# Fitting an antibody to a DUF4160 surface

A surface that mixes acidic, basic and nonpolar side chains poses a chemical problem: a binder must cover the nonpolar parts without stranding charged groups away from water. Here that surface belongs to a bacterial DUF4160 domain-containing protein, and the binder is an antibody Fv. All structures and binding changes described are computational predictions, not experimental observations.

Target sequence: MPELSRFYGIVIKMYFGDHDPPHFHAEYAEDRAVINIETLAVLGGRLPPRALGLVAEWAGSRYPAS

Starting antibody: VH: QVQLVQSGAEVKKPGASVKVSCETSGYTFNTYIISWVRQAPGHGLEWMGWILFRSGNTNYAQKLQGRVTMTTDTSTSTAYMELRSLRSDDTAVYYCARSDDPNIGDAYWGQGTLVTVSS VL: DIQMTQSPSSVSASVGDRVTITCRASQGVRKYLAWFQHKPGKAPKLLIYAASSLQSGVPSRFSGSGSGTDFTLTISSLQPEDFATYYCQQDDDLPLTFGQGTRLEIK

Predicted complex (target, then binder):
């Protein structure tokens, strides 16, 4: 997966076509979450709350619900 | 250098509201998180909640849900915490804290604001 | 909510002593545990983040260890300016929660 974005040690990798619904991976330290692009729901994994909050805010600004 | 400057001490009656401001210096491309923490006399530190500065997304401690509102004004780099329906046990020093790097957490703190609730 | 329990509640020690404070979480918090120093009339000060990482500007006599549920803060050689109350905080799950504090008195 190519790295799409990186901030504060959080790495965002886009993942296309392998799963329904569409999602991205957020990696932080040794933790990982799989997040729905459209809803921003956590589909799998777990991040600490500060990291998850920053990921959700980044995703909301980049992929607005339209 | 990041600095947080809070509004001055307040004296309130039970049933009133208080709004404490926290002005932060230092621009960043990334957002940051402002937490609010209080300490009542003779007690430990209590996390009240936080706000993501850019989006305004909040999480509140459940015991304060319905009485607390946290907001931001990005044009003035200021966060606000409003506590309503004040009781005497809300007497405390209220701190804001800023987290830029989520791994580090609350590295920067305001000087504290004493709120006294008395009849 | 994750409850954080510190031990001891207070400790009295001499300059130069090694002091250890413990913090136990009611459920695992991985490594997401911070230590703060709080002196009267001052804001809390971050000492240790991520269980064992020393914050910038904090003297190397402070160290943290542990993961999961059991954590320690150690001051290897106590100094007079270390008189304070120390708090652990978990930041693995909301709401964030502090321990009840450990008061350190210098003899």
């Amino acid at each position: 997966m190519p790295e799409l974005s990186r901030f504060y040690g959080i790495v965002i990798k886009m993942y296309f076509g392998d799963h329904d619904p569409p999602h991205f991976h957020a990696e932080y330290a040794e933790d990982r979450a799989v997040i729905n692009i459209e809803t921003l729901a956590v589909l799998g994994g777990r991040l600490p709350p500060r990291a998850l909050g920053l990921v959700a805010e980044w995703a909301g600004s980049r992929y607005p619900a339209s | 250098q990041v600095q947080l400057v809070q509004s001055g001490a307040e004296v309130k009656k039970p049933g009133a509201s208080v709004k404490v401001s926290c002005e932060t210096s230092g621009y960043t491309f990334n957002t940051y998180i402002i937490s609010w923490v209080r300490q009542a006399p003779g007690h430990g530190l209590e996390w009240m909640g936080w706000i993501l500065f850019r989006s305004g997304n909040t999480n509140y401690a459940q015991k304060l849900q319905g009485r607390v509102t946290m907001t931001t004004d990005t044009s003035t780099s200021t966060a606000y915490m409003e506590l309503r329906s004040l009781r005497s046990d809300d007497t405390a020093v209220y701190y804001c804290a800023r987290s830029d790097d989520p791994n580090i957490g609350d590295a920067y703190w305001g000087q504290g604001t004493l709120v006294t609730v008395s009849s | 909510d994750i409850q954080m329990t510190q031990s001891p509640s207070s400790v009295s020690a001499s300059v130069g002593d090694r002091v250890t404070i413990t913090c136990r979480a009611s459920q695992g918090v991985r490594k997401y545990l911070a230590w703060f120093q709080h002196k009267p009339g001052k804001a809390p000060k971050l000492l240790i983040y991520a269980a064992s990482s020393l914050q910038s500007g904090v003297p190397s006599r402070f160290s943290g260890s542990g993961s999961g549920t059991d954590f320690t803060l150690t001051i290897s050689s106590l100094q007079p300016e270390d008189f304070a109350t120390y708090y652990c905080q978990q930041d693995d799950d909301l709401p964030l929660t502090f321990g009840q504090g450990t008061r350190l008195e210098i003899k």

Antibody residues are labelled heavy or light and numbered sequentially along each chain; residues without either label belong to the target. Each variant is made from, and compared with, the working design, the best one so far.

## Around target R50

Heavy D106L replaces an aspartate in the third heavy loop that forms a salt bridge with target R50. The modelled interaction gets weaker. Leucine finds no lasting contact, and heavy D100 also leaves target Y8. Losing the charge pair is the likely cost, and the aspartate stays.

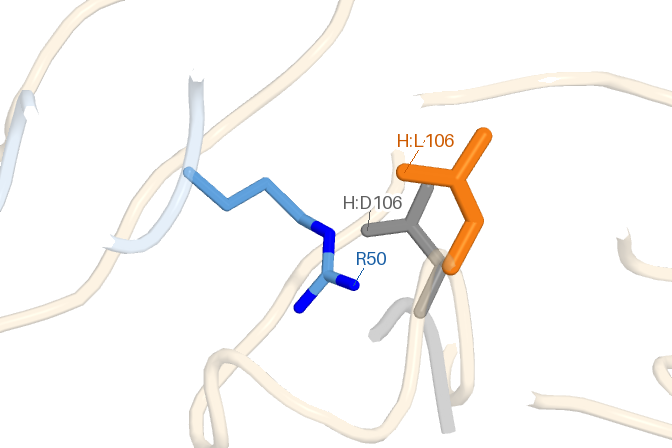
Heavy D106L is shown beside target R50, with the old side chain gray, the new one orange and target residues blue. Dashes in these pictures mark polar contacts in a single prediction; the description keeps to bonds found in a majority of the models.

Heavy D106N + light D91H changes that same aspartate and another that both rests against R50 and pairs with its charge. By the model, this variant is far less likely to bind. No reliable arrangement of the complex emerges, so new contacts cannot be assigned. Removing both acids may leave the arginine poorly compensated, but the mutations cannot be judged separately.

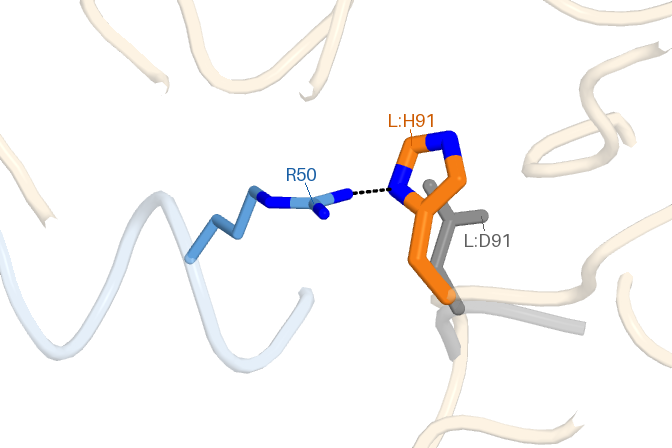
Light D91H is shown with target R50.

Light D91S + light D93E again removes the light-chain partner of R50, and lengthens an acid that only grazes target R46 and P49. Predicted binding is about the same, and the starting antibody remains the working design. Serine lightly brushes P48, P49 and R50, while glutamate skims P49. The light D91 salt bridge therefore seems dispensable in this particular combination.

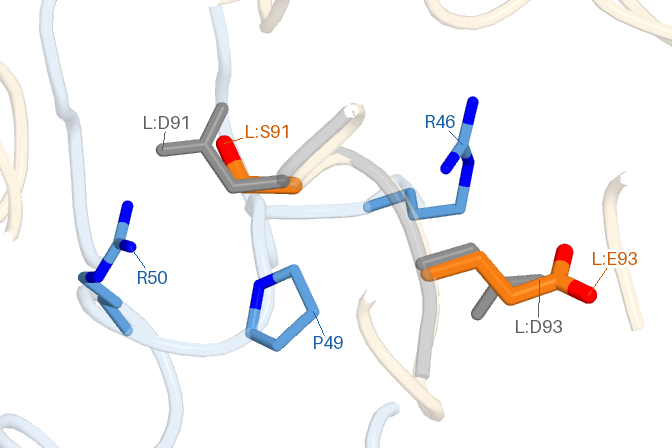
Light D91S + light D93E is shown with target R46, P49 and R50.

Heavy S99L enlarges a serine that just reaches R50. The modelled interaction holds steady, and the mutation is not kept. Leucine lies against R50, but other contacts shift: light Y32 gains target Y28, while heavy T31 loses its hydrogen bond to E57. Such gains and losses may cancel.

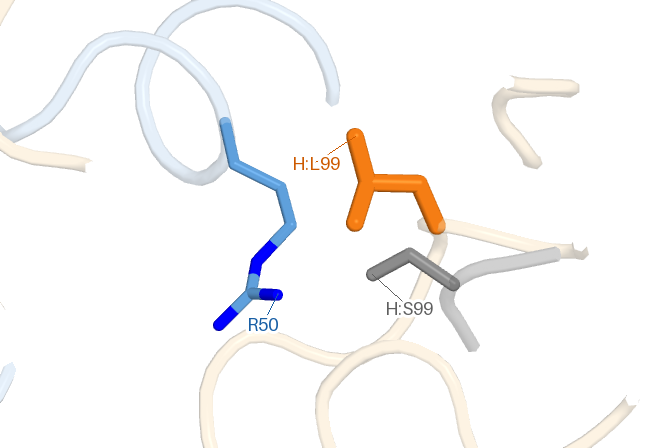
Heavy S99L is shown with target R50.

## Heavy loops facing target Y8 and E57

Heavy P102N replaces a proline nestled against target Y8, Y28, R50, A51 and L54. The variant is more likely to bind, by the model, and becomes the working design. The asparagine's backbone hydrogen-bonds to that of target G9. The backbones of heavy D101 and heavy N103 pair with that of Y8, and heavy T31 also gains a backbone hydrogen bond to Y8. Proline restricts backbone geometry and lacks an amide hydrogen, so replacing it plausibly lets the antibody loop align with the target loop.

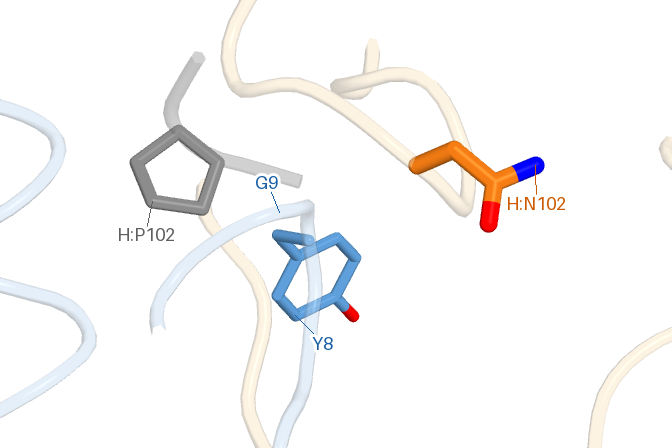
Heavy P102N is shown with target Y8 and G9, with the previous binder superimposed on the new pose.

Heavy L52P puts proline into the second heavy loop, where leucine touches G53 and E57 on the target helix. The modelled interaction gets stronger, and the proline is carried forward. It retains contact with E57, while heavy F29 gains target F7 and heavy T31 gains W58. Heavy I33 trades R50 for G53, and heavy N102 loses its bond to G9. The compact ring may allow the neighbouring first heavy loop to settle against the target's aromatic residues.

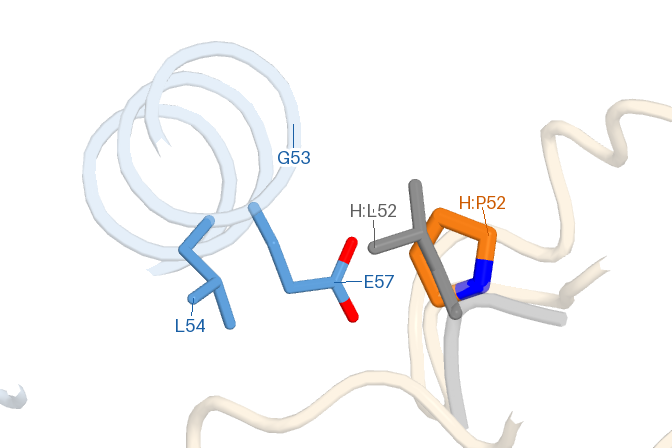
Heavy L52P is shown with target G53, L54 and E57.

## Light loops and the third heavy loop

Light R30Y + light K31H changes two basic residues. The arginine forms a salt bridge with target D31 and hydrogen-bonds to the backbone of R46, despite lying near that residue's positive charge; the lysine pairs with E30. Binding becomes less likely in the model, so neither mutation is kept. Tyrosine rests on R46, histidine scarcely reaches E30, and the salt bridges disappear. Their loss probably outweighs any relief of repulsion.

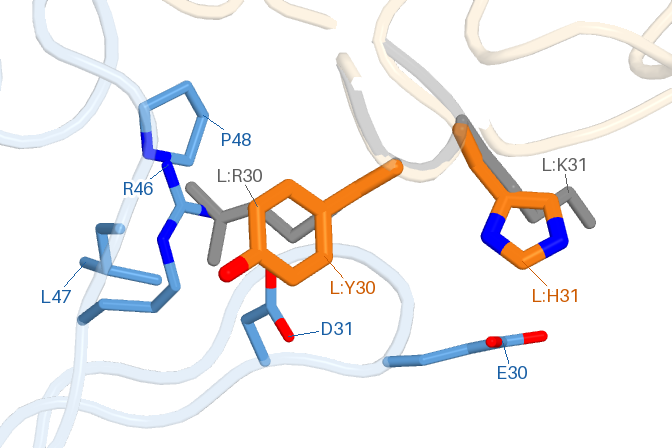
Light R30Y + light K31H is shown with target E30, D31, R46, L47 and P48.

Heavy S99M revisits the serine, which now sits against target Y8. Predicted binding is essentially unchanged, and serine stays. Methionine contacts Y8 and L54, and heavy N102 regains its bond to G9, but heavy F29 loses F7 and Y8. As with leucine, added bulk here appears to redistribute contacts without a net benefit.

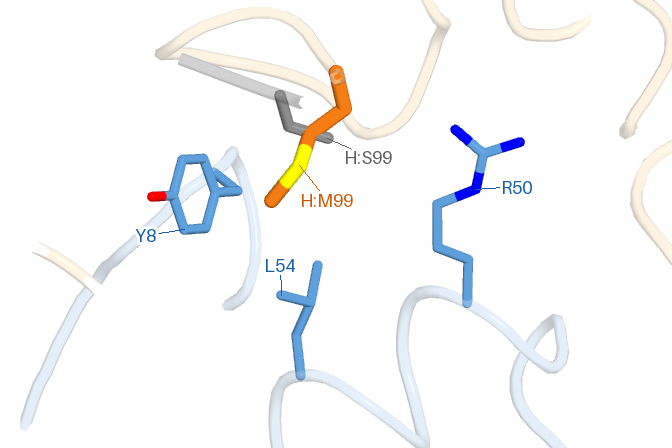
Heavy S99M is shown with target Y8, R50 and L54.

Light L94E introduces an acid where leucine covers target P49. The modelled interaction weakens, and leucine is retained. Glutamate still touches P49, but heavy I104 loses I10 and L54, and heavy R98 loses its hydrogen bond to Y8. A carboxylate is probably a poor partner for the nonpolar proline ring, which cannot replace the water around a charge.

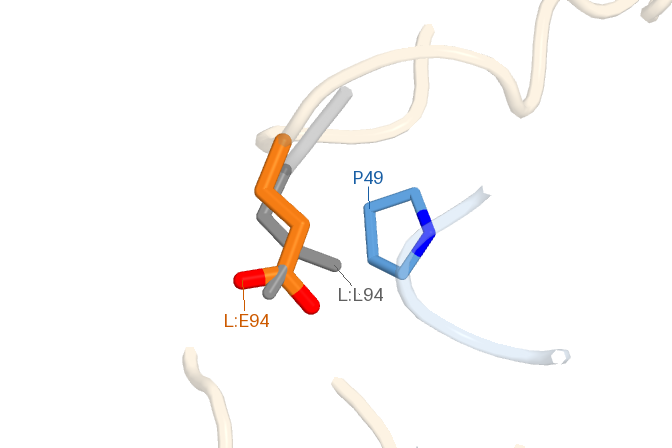
Light L94E is shown with target P49.

Heavy Y32F + heavy G105E removes the hydroxyl from a tyrosine that grazes Y8, L54 and E57, and replaces a glycine with no persistent target contact. By the model, the pair is more likely to bind, and both mutations enter the working design. Phenylalanine makes the same faint contacts, while glutamate forms a salt bridge with R50 and light D91 gains packing against that arginine. The new charge pair is the more evident explanation, although no variant isolates it.

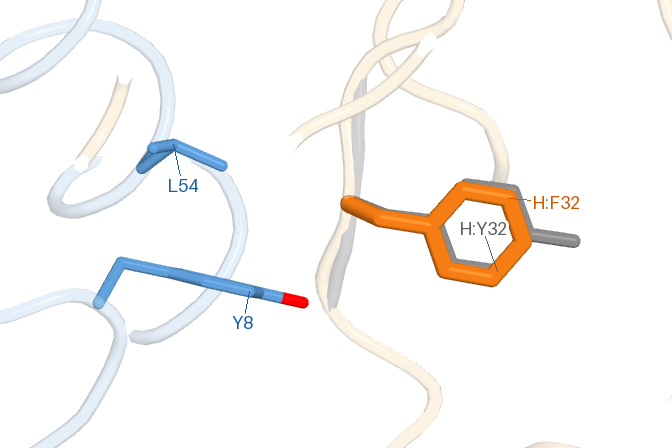
Heavy Y32F is shown with target Y8 and L54.

Heavy I104Y + light Y32K changes two extensively engaged residues. The isoleucine fits among target I10, Y28, P48, R50, A51 and L54. The light-chain tyrosine lies across Y28, A29, D31 and P48, hydrogen-bonding to D31 and the Y28 backbone. A weaker modelled interaction results, and the pair is dropped.

The new heavy tyrosine lacks the contacts with I10 and L54 and the backbone bond to Y28. Lysine gains salt bridges with E30 and D31 but gives up Y28 and A29. Added charge pairs apparently do not repay the lost fit, though either mutation could be responsible.

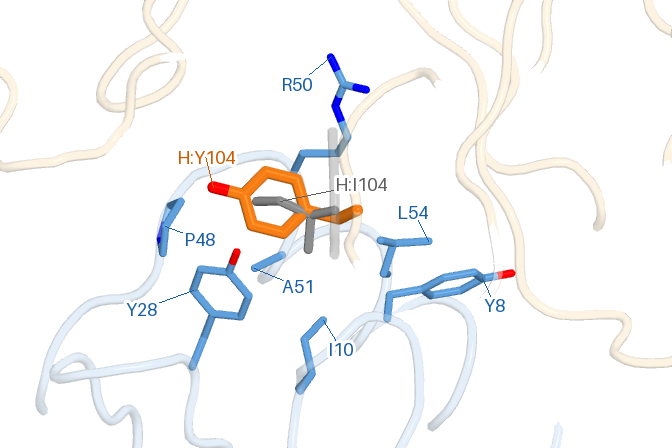
Heavy I104Y is shown with target Y8, I10, Y28, P48, R50, A51 and L54.

## Along the target helix

Heavy F32L replaces the phenylalanine that skims Y8, L54 and E57. The variant is about as likely to bind, by the model, and phenylalanine stays. Leucine brushes the same residues, and heavy T31 gains contact with L54. An aromatic ring seems unnecessary at this position.

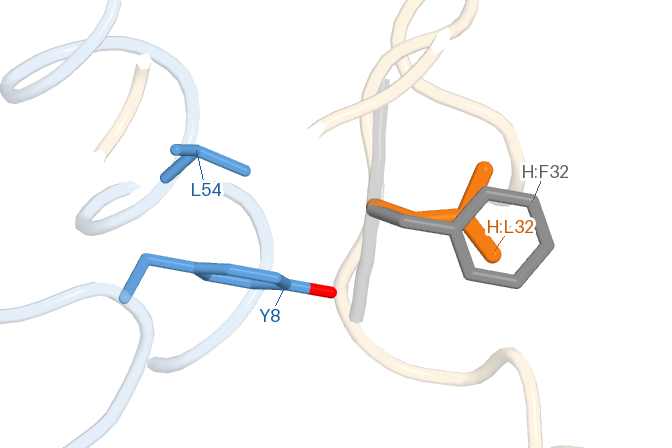
Heavy F32L is shown with target Y8 and L54.

Light L96I moves the branch point of a side chain in marginal contact with R50. There is no appreciable change in the modelled interaction, and leucine remains. Isoleucine touches R50 just as lightly, which suggests that the target scarcely senses the difference in shape.

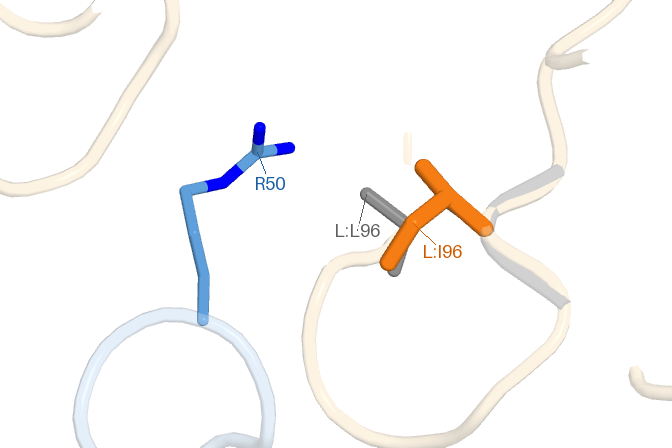
Light L96I is shown with target R50.

Light D91Q substitutes a longer, neutral amide for the aspartate that lies against R50 and forms a salt bridge with it. The model makes this variant less likely to bind, so aspartate is kept. Glutamine only grazes P48, P49 and R50, and heavy I104 loses its backbone bond to Y28. Lost charge may not be the whole reason, because serine was tolerated alongside light D93E in the starting antibody. Side-chain size or the changed surroundings may also matter.

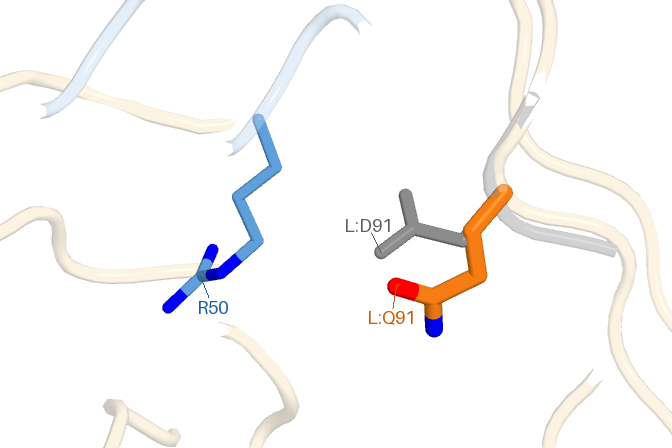
Light D91Q is shown with target R50.

Heavy I33A + heavy N102G trims an isoleucine resting on G53 and L54 and an asparagine that now only brushes Y8 and G9. The modelled interaction gets weaker, and neither mutation is retained. Alanine hardly reaches L54, while glycine keeps the faint loop contacts. Heavy W50 shifts from P49 to G53 and L54, and heavy I104 loses its packing against R50. Poorer coverage of the helix, a more flexible loop, or both could be the cause.

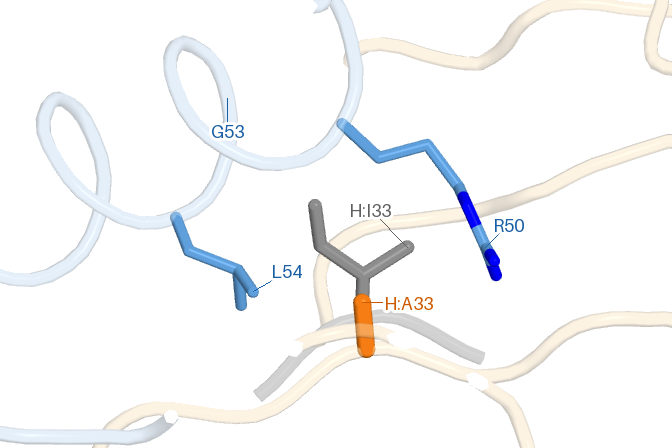
Heavy I33A is shown with target R50, G53 and L54.

Light D91R reverses the charge of the aspartate paired with R50. The variant is far less likely to bind, by the model, and is set aside. The new arginine makes no stable target contact, and the antibody shifts position. Heavy R98 and heavy D101 lose their hydrogen bonds to Y8, as does heavy I104 to Y28. A long, positive side chain probably both crowds and repels R50.

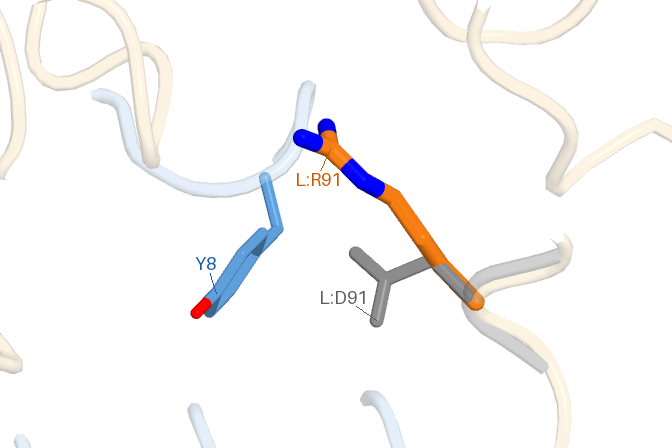
Light D91R is shown with target Y8, with the previous binder superimposed on the new pose.

## The whole interface

The best design overall carries heavy Y32F + heavy L52P + heavy P102N + heavy G105E, with the light chain unchanged. By the model, it is far more likely to bind than the starting antibody, and its interface is predicted with confidence.

Final antibody: VH: QVQLVQSGAEVKKPGASVKVSCETSGYTFNTFIISWVRQAPGHGLEWMGWIPFRSGNTNYAQKLQGRVTMTTDTSTSTAYMELRSLRSDDTAVYYCARSDDNNIEDAYWGQGTLVTVSS VL: DIQMTQSPSSVSASVGDRVTITCRASQGVRKYLAWFQHKPGKAPKLLIYAASSLQSGVPSRFSGSGSGTDFTLTISSLQPEDFATYYCQQDDDLPLTFGQGTRLEIK

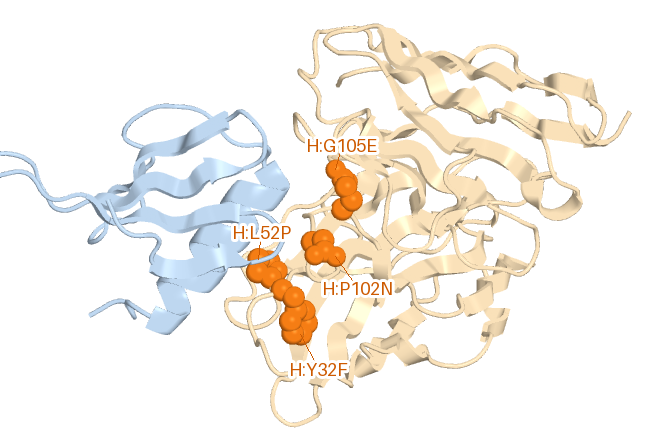
The final complex is shown with the target pale blue, the binder pale orange and side chains that differ from the start as orange spheres.

The predictions favor acids around target R50, supplied by heavy E105, heavy D106 and light D91. Opposite target D31 and E30, they favor keeping the basic pair light R30 and light K31. Nonpolar and aromatic contacts complete the fit: heavy I33 on the helix, heavy I104 among I10, Y28 and L54, light L94 on P49, and light Y32 across Y28 and D31. Several of these preferences rest on paired mutations, so their individual weights are uncertain.

Loop shape also appears to count. The model prefers proline to leucine at heavy 52, but asparagine to proline at heavy 102, where the neighbouring backbone pairs with target Y8. Extra bulk at heavy 99 and modest nonpolar swaps at heavy 32 or light 96 offer no predicted gain. The changes to avoid, by the model, are an acid against P49, stripping away the acids around R50, and especially a long positive side chain at light 91.